The starting design is a nanobody directed against a BrnT family toxin from Nostocales, and it meets the target with all three of its CDR loops. All structures and binding effects described here are predicted by computation; none was measured in a laboratory.

Target sequence: MLESVNGFDWDKGNSAKCWNRVSKEEIEYLFQQSGVLIAPDIKHSQDEDRYLAIGISSQQKYIFVAFTLRNKQDEILIRPISARYMRDTEVQKYGQNFPKT

Starting design: QVQLVESGGGLVQAGGSLRLSCAASGFTFSIFNVYWYRQAPGKEREWVAAILALGGRTEYADSVKGRFTISRDNAKNTVYLQMNSLKPEDTAVYYCYVFYGDHYWGQGTQVTVSA

Folding the sequences together gives this model.
């Protein structure tokens, strides 16, 4: 089955945990940016594949989102698990991973 | 392991068209943003186009808007760059790129546009 990523999977199990730290709108904004970096979350991928997303918010702050994928109705949804703003040291570390434009 | 392979480059006259392909393997293709970059001799590599995983949204550098179209086929793990109305200034090696914990570049495919 050909599947596209077409949205987000929010429910009571993940929304309060994420939205208390980074708003729903800022989390969703992150995945809409062409500059978002995706990495494997090897430490947390025992039961399901987990990923890390790193990018910049509409407020020019870096956001770190752990997420997984859900298959629903022949589409793939992004399911955020946790979200936070990045510390300055993390920003410096990951900023060196962007290619020159 | 992540691997990207470009193809479809060649020699074309100004005003002509080419379609580049980027075949991907070694990762879950559908969740990644994929990018085309290009590098002309003596110049720095520059971004050309992006296609996002979420909703298939596309973005383009101003220099190629209206002439180039990026698309993806998730079933084939392939991204395309349709290049129309080519100009000599488009002459470059074209690279596809993803970030997945590290930078992954293809080997590049040469596009040469003659006057």

Residues are numbered sequentially along each chain, not by an antibody scheme. The binder's CDR1 and CDR3 converge on target I38 and Y51, while CDR2 lies against target V5, F8 and the stretch from F31 to S34. This design is the first lead, and every change is made in the binder.

The first variant, F32H, replaces a CDR1 phenylalanine that rests on target I38. It is predicted to perform far worse against the target than the current lead. No reliable bound pose emerges, possibly because polar histidine is poorly suited to the nonpolar surroundings of I38.

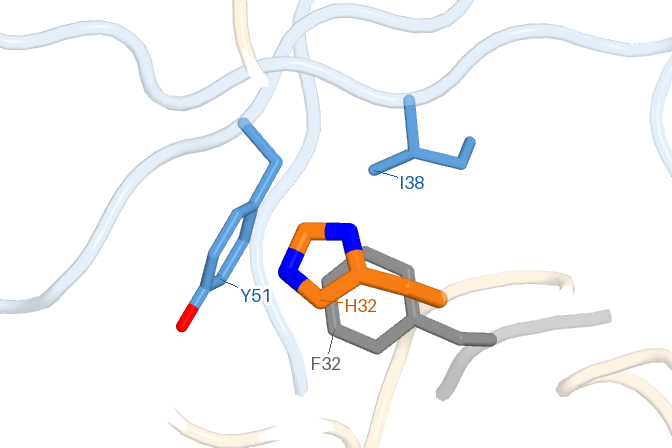
F32H beside target I38 and Y51, with the old side chain in gray, the new one in orange and target residues in blue. In every panel, a dashed line is a polar contact in that particular model; some don't hold up in repeat predictions, and the text doesn't count them.

L54E alters a CDR2 leucine that nestles among target V5, N6, F8 and F31. Predicted affinity stands far below that of the current lead. The binder cannot be placed with confidence, and the likely cause is the cost of burying a carboxylate in a largely hydrophobic patch.

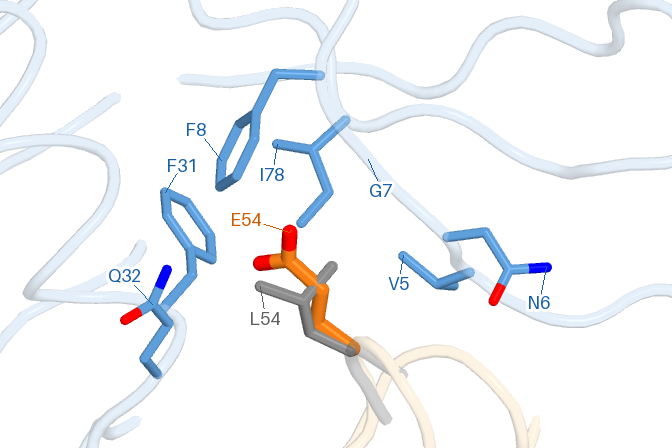
L54E, overlaid on the earlier design's pose, near target V5, F8 and F31.

R57N removes a CDR2 arginine that hydrogen-bonds to the backbone of target Q32. In the model, the change leaves binding no better or worse, and it is not kept. N57 makes no lasting contact, which suggests that the original bond contributes little.

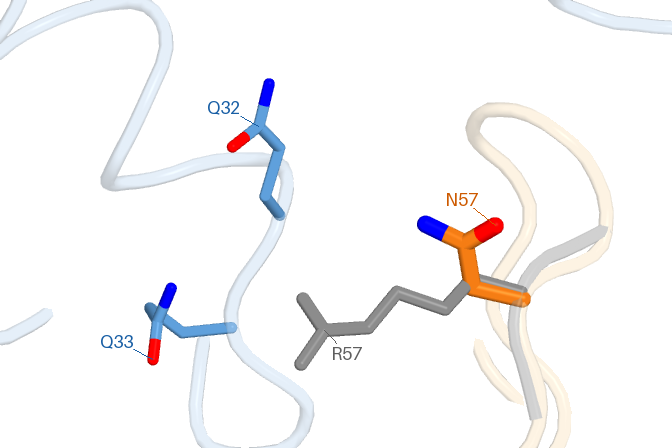
R57N beside target Q32 and Q33.

Next comes L52I, at a CDR2 leucine lying along target Q32, Q33 and S34. The result is expected to bind about as tightly as the current lead, which stays in place. Isoleucine touches only S34, so the wider contact seems dispensable.

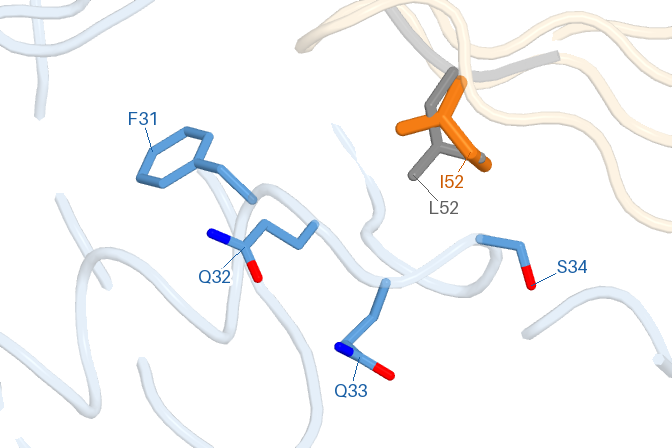
L52I along target Q32, Q33 and S34.

N33S and A53V are made together. In CDR1, N33 grazes target Q33, S34 and V36, while in CDR2, A53 just reaches target V5. With this pair, computed binding comes out far weaker than for the current lead. No convincing complex forms; valine may crowd the loop or serine may fail to support it, but the two effects cannot be separated.

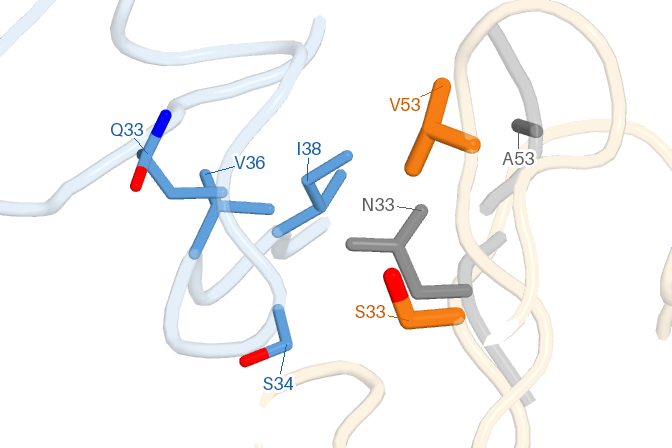
N33S and A53V with target Q33, S34, V36 and I38.

Y35F takes the hydroxyl off a CDR1 tyrosine that leans on target S34 and hydrogen-bonds to its backbone. The variant is predicted to perform better than the current lead and takes its place. F35 still rests on S34, and binder N33 now bonds to that backbone. Binder T28 also gains a hydrogen bond to target Y51, while binder H103 loses its packing against target N97. Removing the hydroxyl may free the S34 backbone for a better-placed partner.

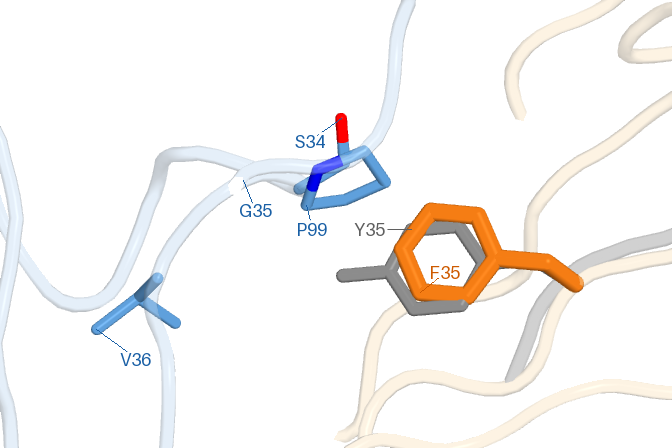
Y35F beside target S34, V36 and P99.

F35Y restores that hydroxyl on the ring touching target S34, and E59I accompanies it, replacing a CDR2 glutamate hydrogen-bonded to the same serine. Modelled affinity falls below that of the current lead. Y35 regains its backbone bond and also touches target F98, I59 rests on S34, and binder N33 loses its bond. Binder Y37 and W105 reach target P99, with Y37 also bonding to the backbone of target K100. The returning hydroxyl, the missing glutamate or both may outweigh these added contacts.

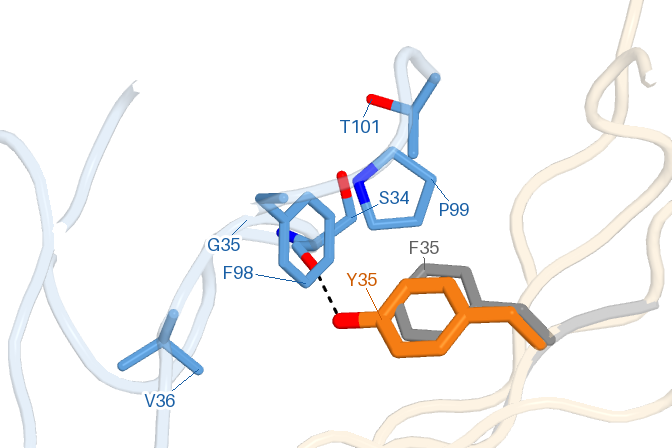
F35Y with target S34, F98 and P99.

G55P changes a CDR2 glycine whose backbone hydrogen-bonds to that of target V5. In the model, binding appears essentially unchanged, so glycine stays. Proline has no amide hydrogen to donate and instead presses against V5, while binder T28 loses its bond to target Y51. The new packing may roughly offset the lost bonds.

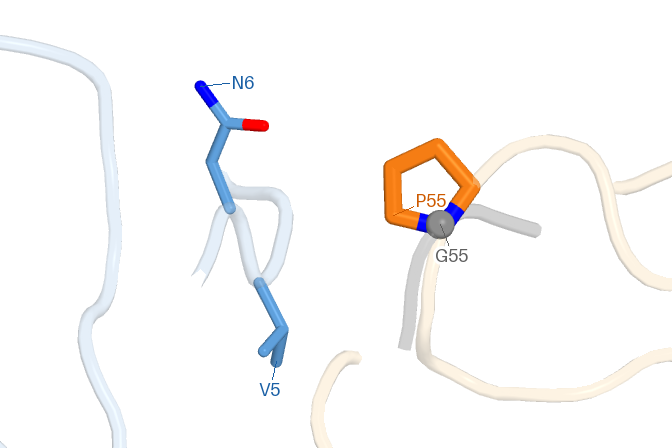
G55P beside target V5 and N6.

The next change is Y100D, at a CDR3 tyrosine spread over target I38, A39, P40 and Y51. The resulting binder is predicted to hold the target far more loosely than the current lead. It settles into no dependable pose, probably because a short, charged side chain cannot cover this mostly nonpolar surface.

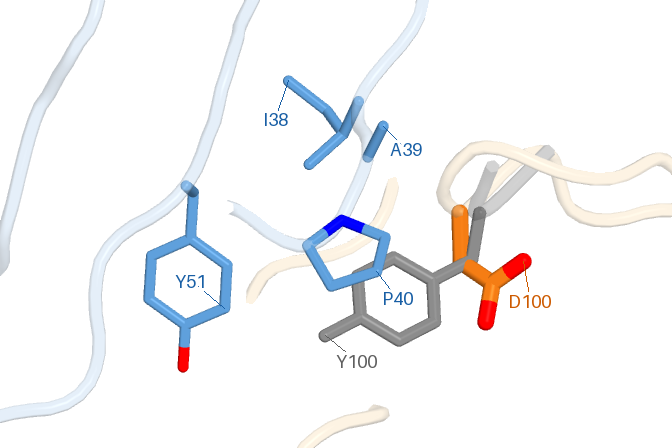
Y100D, overlaid on the earlier design's pose, with target I38, A39, P40 and Y51.

I31V shortens a CDR1 isoleucine that contacts target Y51 and L69, while Y97N replaces a CDR3 tyrosine that only brushes target P99. With both changes, computed binding comes out far weaker than for the current lead. The bound position becomes uncertain, and lost nonpolar bulk at either site could be responsible.

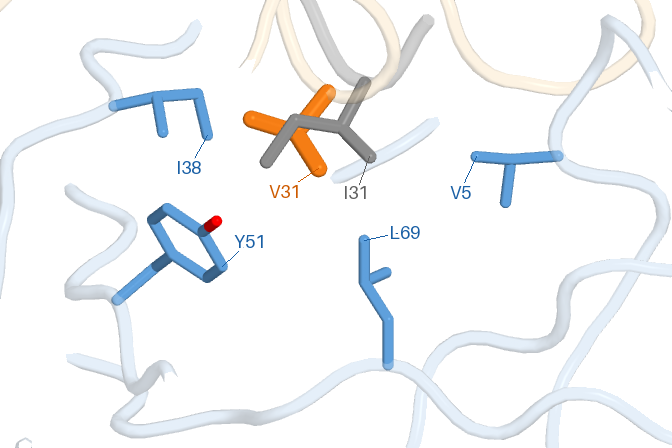
I31V near target I38, Y51 and L69.

F35W enlarges the ring that rests on target S34. This variant is predicted to perform worse than the current lead. W35 reaches target P99 as well as S34, binder L52 gains contact with target Q33, and binder H103 touches and hydrogen-bonds to target N97. These gains do not explain the decline, though the site may favor a compact ring with no polar group.

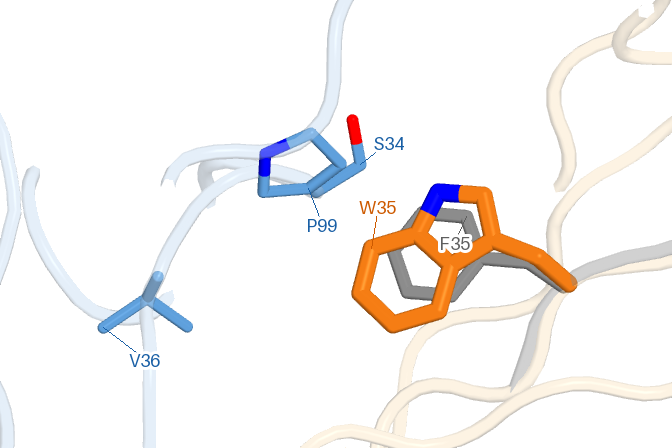
F35W beside target S34, V36 and P99.

G101Q adds a side chain to a CDR3 glycine that forms a backbone-to-backbone hydrogen bond with target I38. Expected affinity stands far below that of the current lead. No trustworthy pose is found, suggesting that this close approach to the target strand needs glycine's small size or backbone freedom.

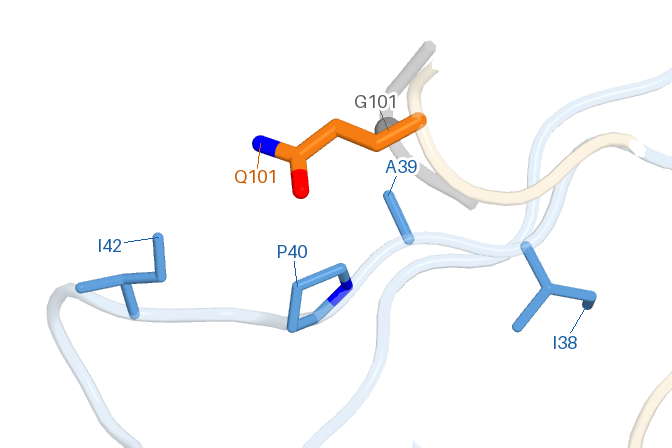
G101Q beside target I38, A39 and P40.

S30I and L54F are introduced together. In CDR1, S30 skims target E3, V5 and I76, while in CDR2, L54 sits against target V5, N6, F8, F31 and Q32. In the model, the pair leaves the binder better at binding, and both changes enter the current lead. I30 packs against V5 and I76, and F54 adds target G7 and I78 while losing F31 in this structure. Fuller hydrophobic coverage is a plausible reason, although neither change can be credited alone.

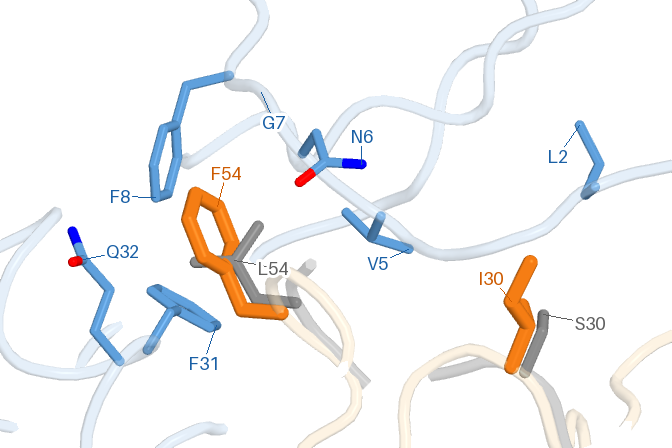
S30I and L54F with target L2, V5, G7, F8 and F31.

Next is F32V, which trims the CDR1 side chain resting on target I38. The result is predicted to be a tighter binder and becomes the current lead. V32 hardly reaches I38, but binder I31 now packs there, and binder T28 settles against target Y51 as binder Y100 leaves it. A smaller residue that remains nonpolar may let its neighbors seat more closely.

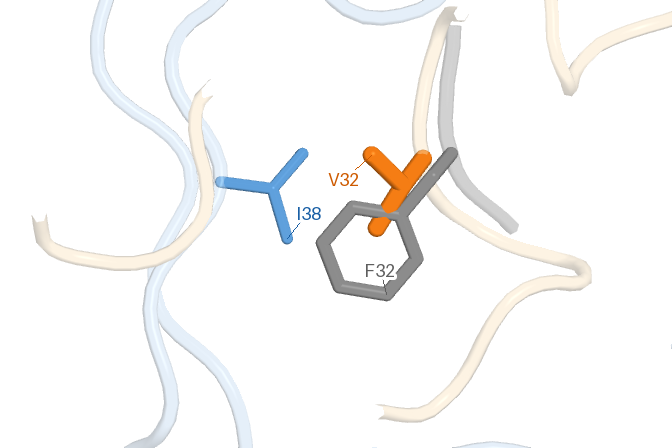
F32V beside target I38.

L52R puts a charge in place of the leucine lying along target Q32, Q33 and S34. Computed binding comes out far weaker than for the current lead. R52 keeps contact with Q32 and Q33 but not S34, and it bonds to the Q32 backbone as binder R57 loses that bond. Binder N74 also parts from target L2. The two arginines may crowd and repel each other.

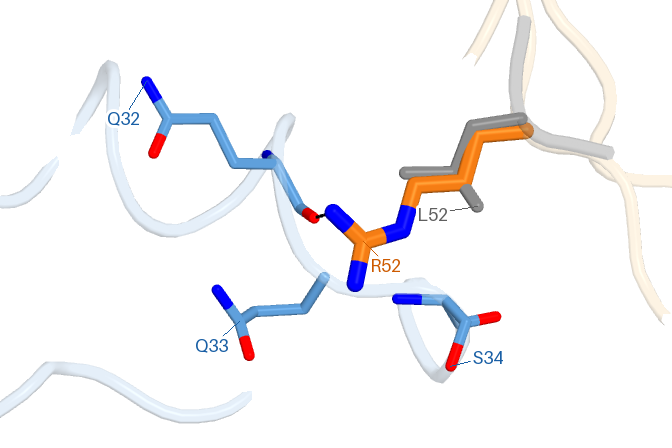
L52R along target Q32, Q33 and S34.

F54I is paired with Y100H. Binder F54 covers target V5 through F8, along with F31, Q32 and I78, and binder Y100 lies on target I38 and P40. The variant is predicted to perform worse than the current lead. I54 retains only V5, F8 and Q32, while H100 contacts target A39, P40 and Y51. Both H100 and binder I31 are out of contact with I38, and binder N74 trades target L2 for a bond to the backbone of target E3. Thinner hydrophobic coverage at either changed site could account for the loss.

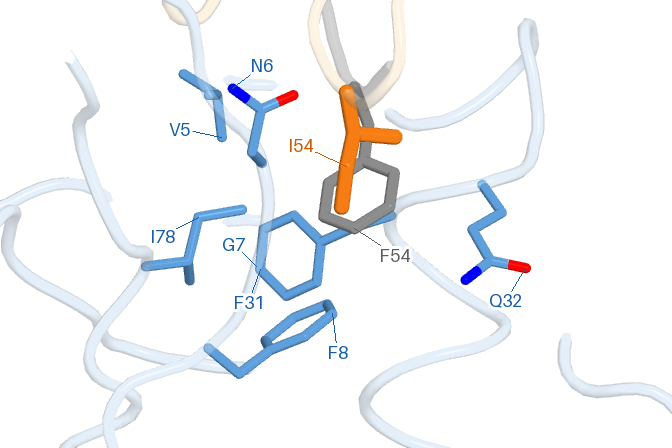
F54I among target V5, F8, F31, Q32 and I78.

The best design overall carries S30I, F32V, Y35F and L54F. It is predicted to bind far better than the starting design, and its interface is modelled with confidence.

Final design: QVQLVESGGGLVQAGGSLRLSCAASGFTFIIVNVFWYRQAPGKEREWVAAILAFGGRTEYADSVKGRFTISRDNAKNTVYLQMNSLKPEDTAVYYCYVFYGDHYWGQGTQVTVSA

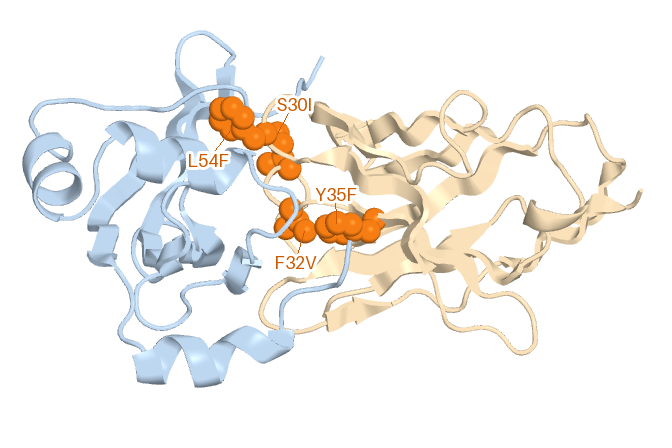
The final complex, with the target in pale blue, the binder in pale orange and side chains that differ from the start as orange spheres.

The predictions favor a binder that covers two largely nonpolar regions of this target. Around target V5, F8 and I78, the preferred combination is isoleucine at binder position 30 with phenylalanine at 54. Around target I38, P40 and Y51, it is binder I31, a small nonpolar residue at 32, tyrosine at 100, and glycine at 101 to pair with the target backbone. Near target S34, phenylalanine suits binder position 35 better than tyrosine or tryptophan, and either leucine or isoleucine serves at 52. Binder positions 55 and 57 appear more forgiving.

The predictions argue against acidic residues at binder positions 54 and 100, arginine at 52, histidine at 32 and glutamine at 101. They also caution against judging a change by the contacts it adds: at positions 32 and 35, giving up a direct interaction improves predicted binding as neighboring residues make new ones.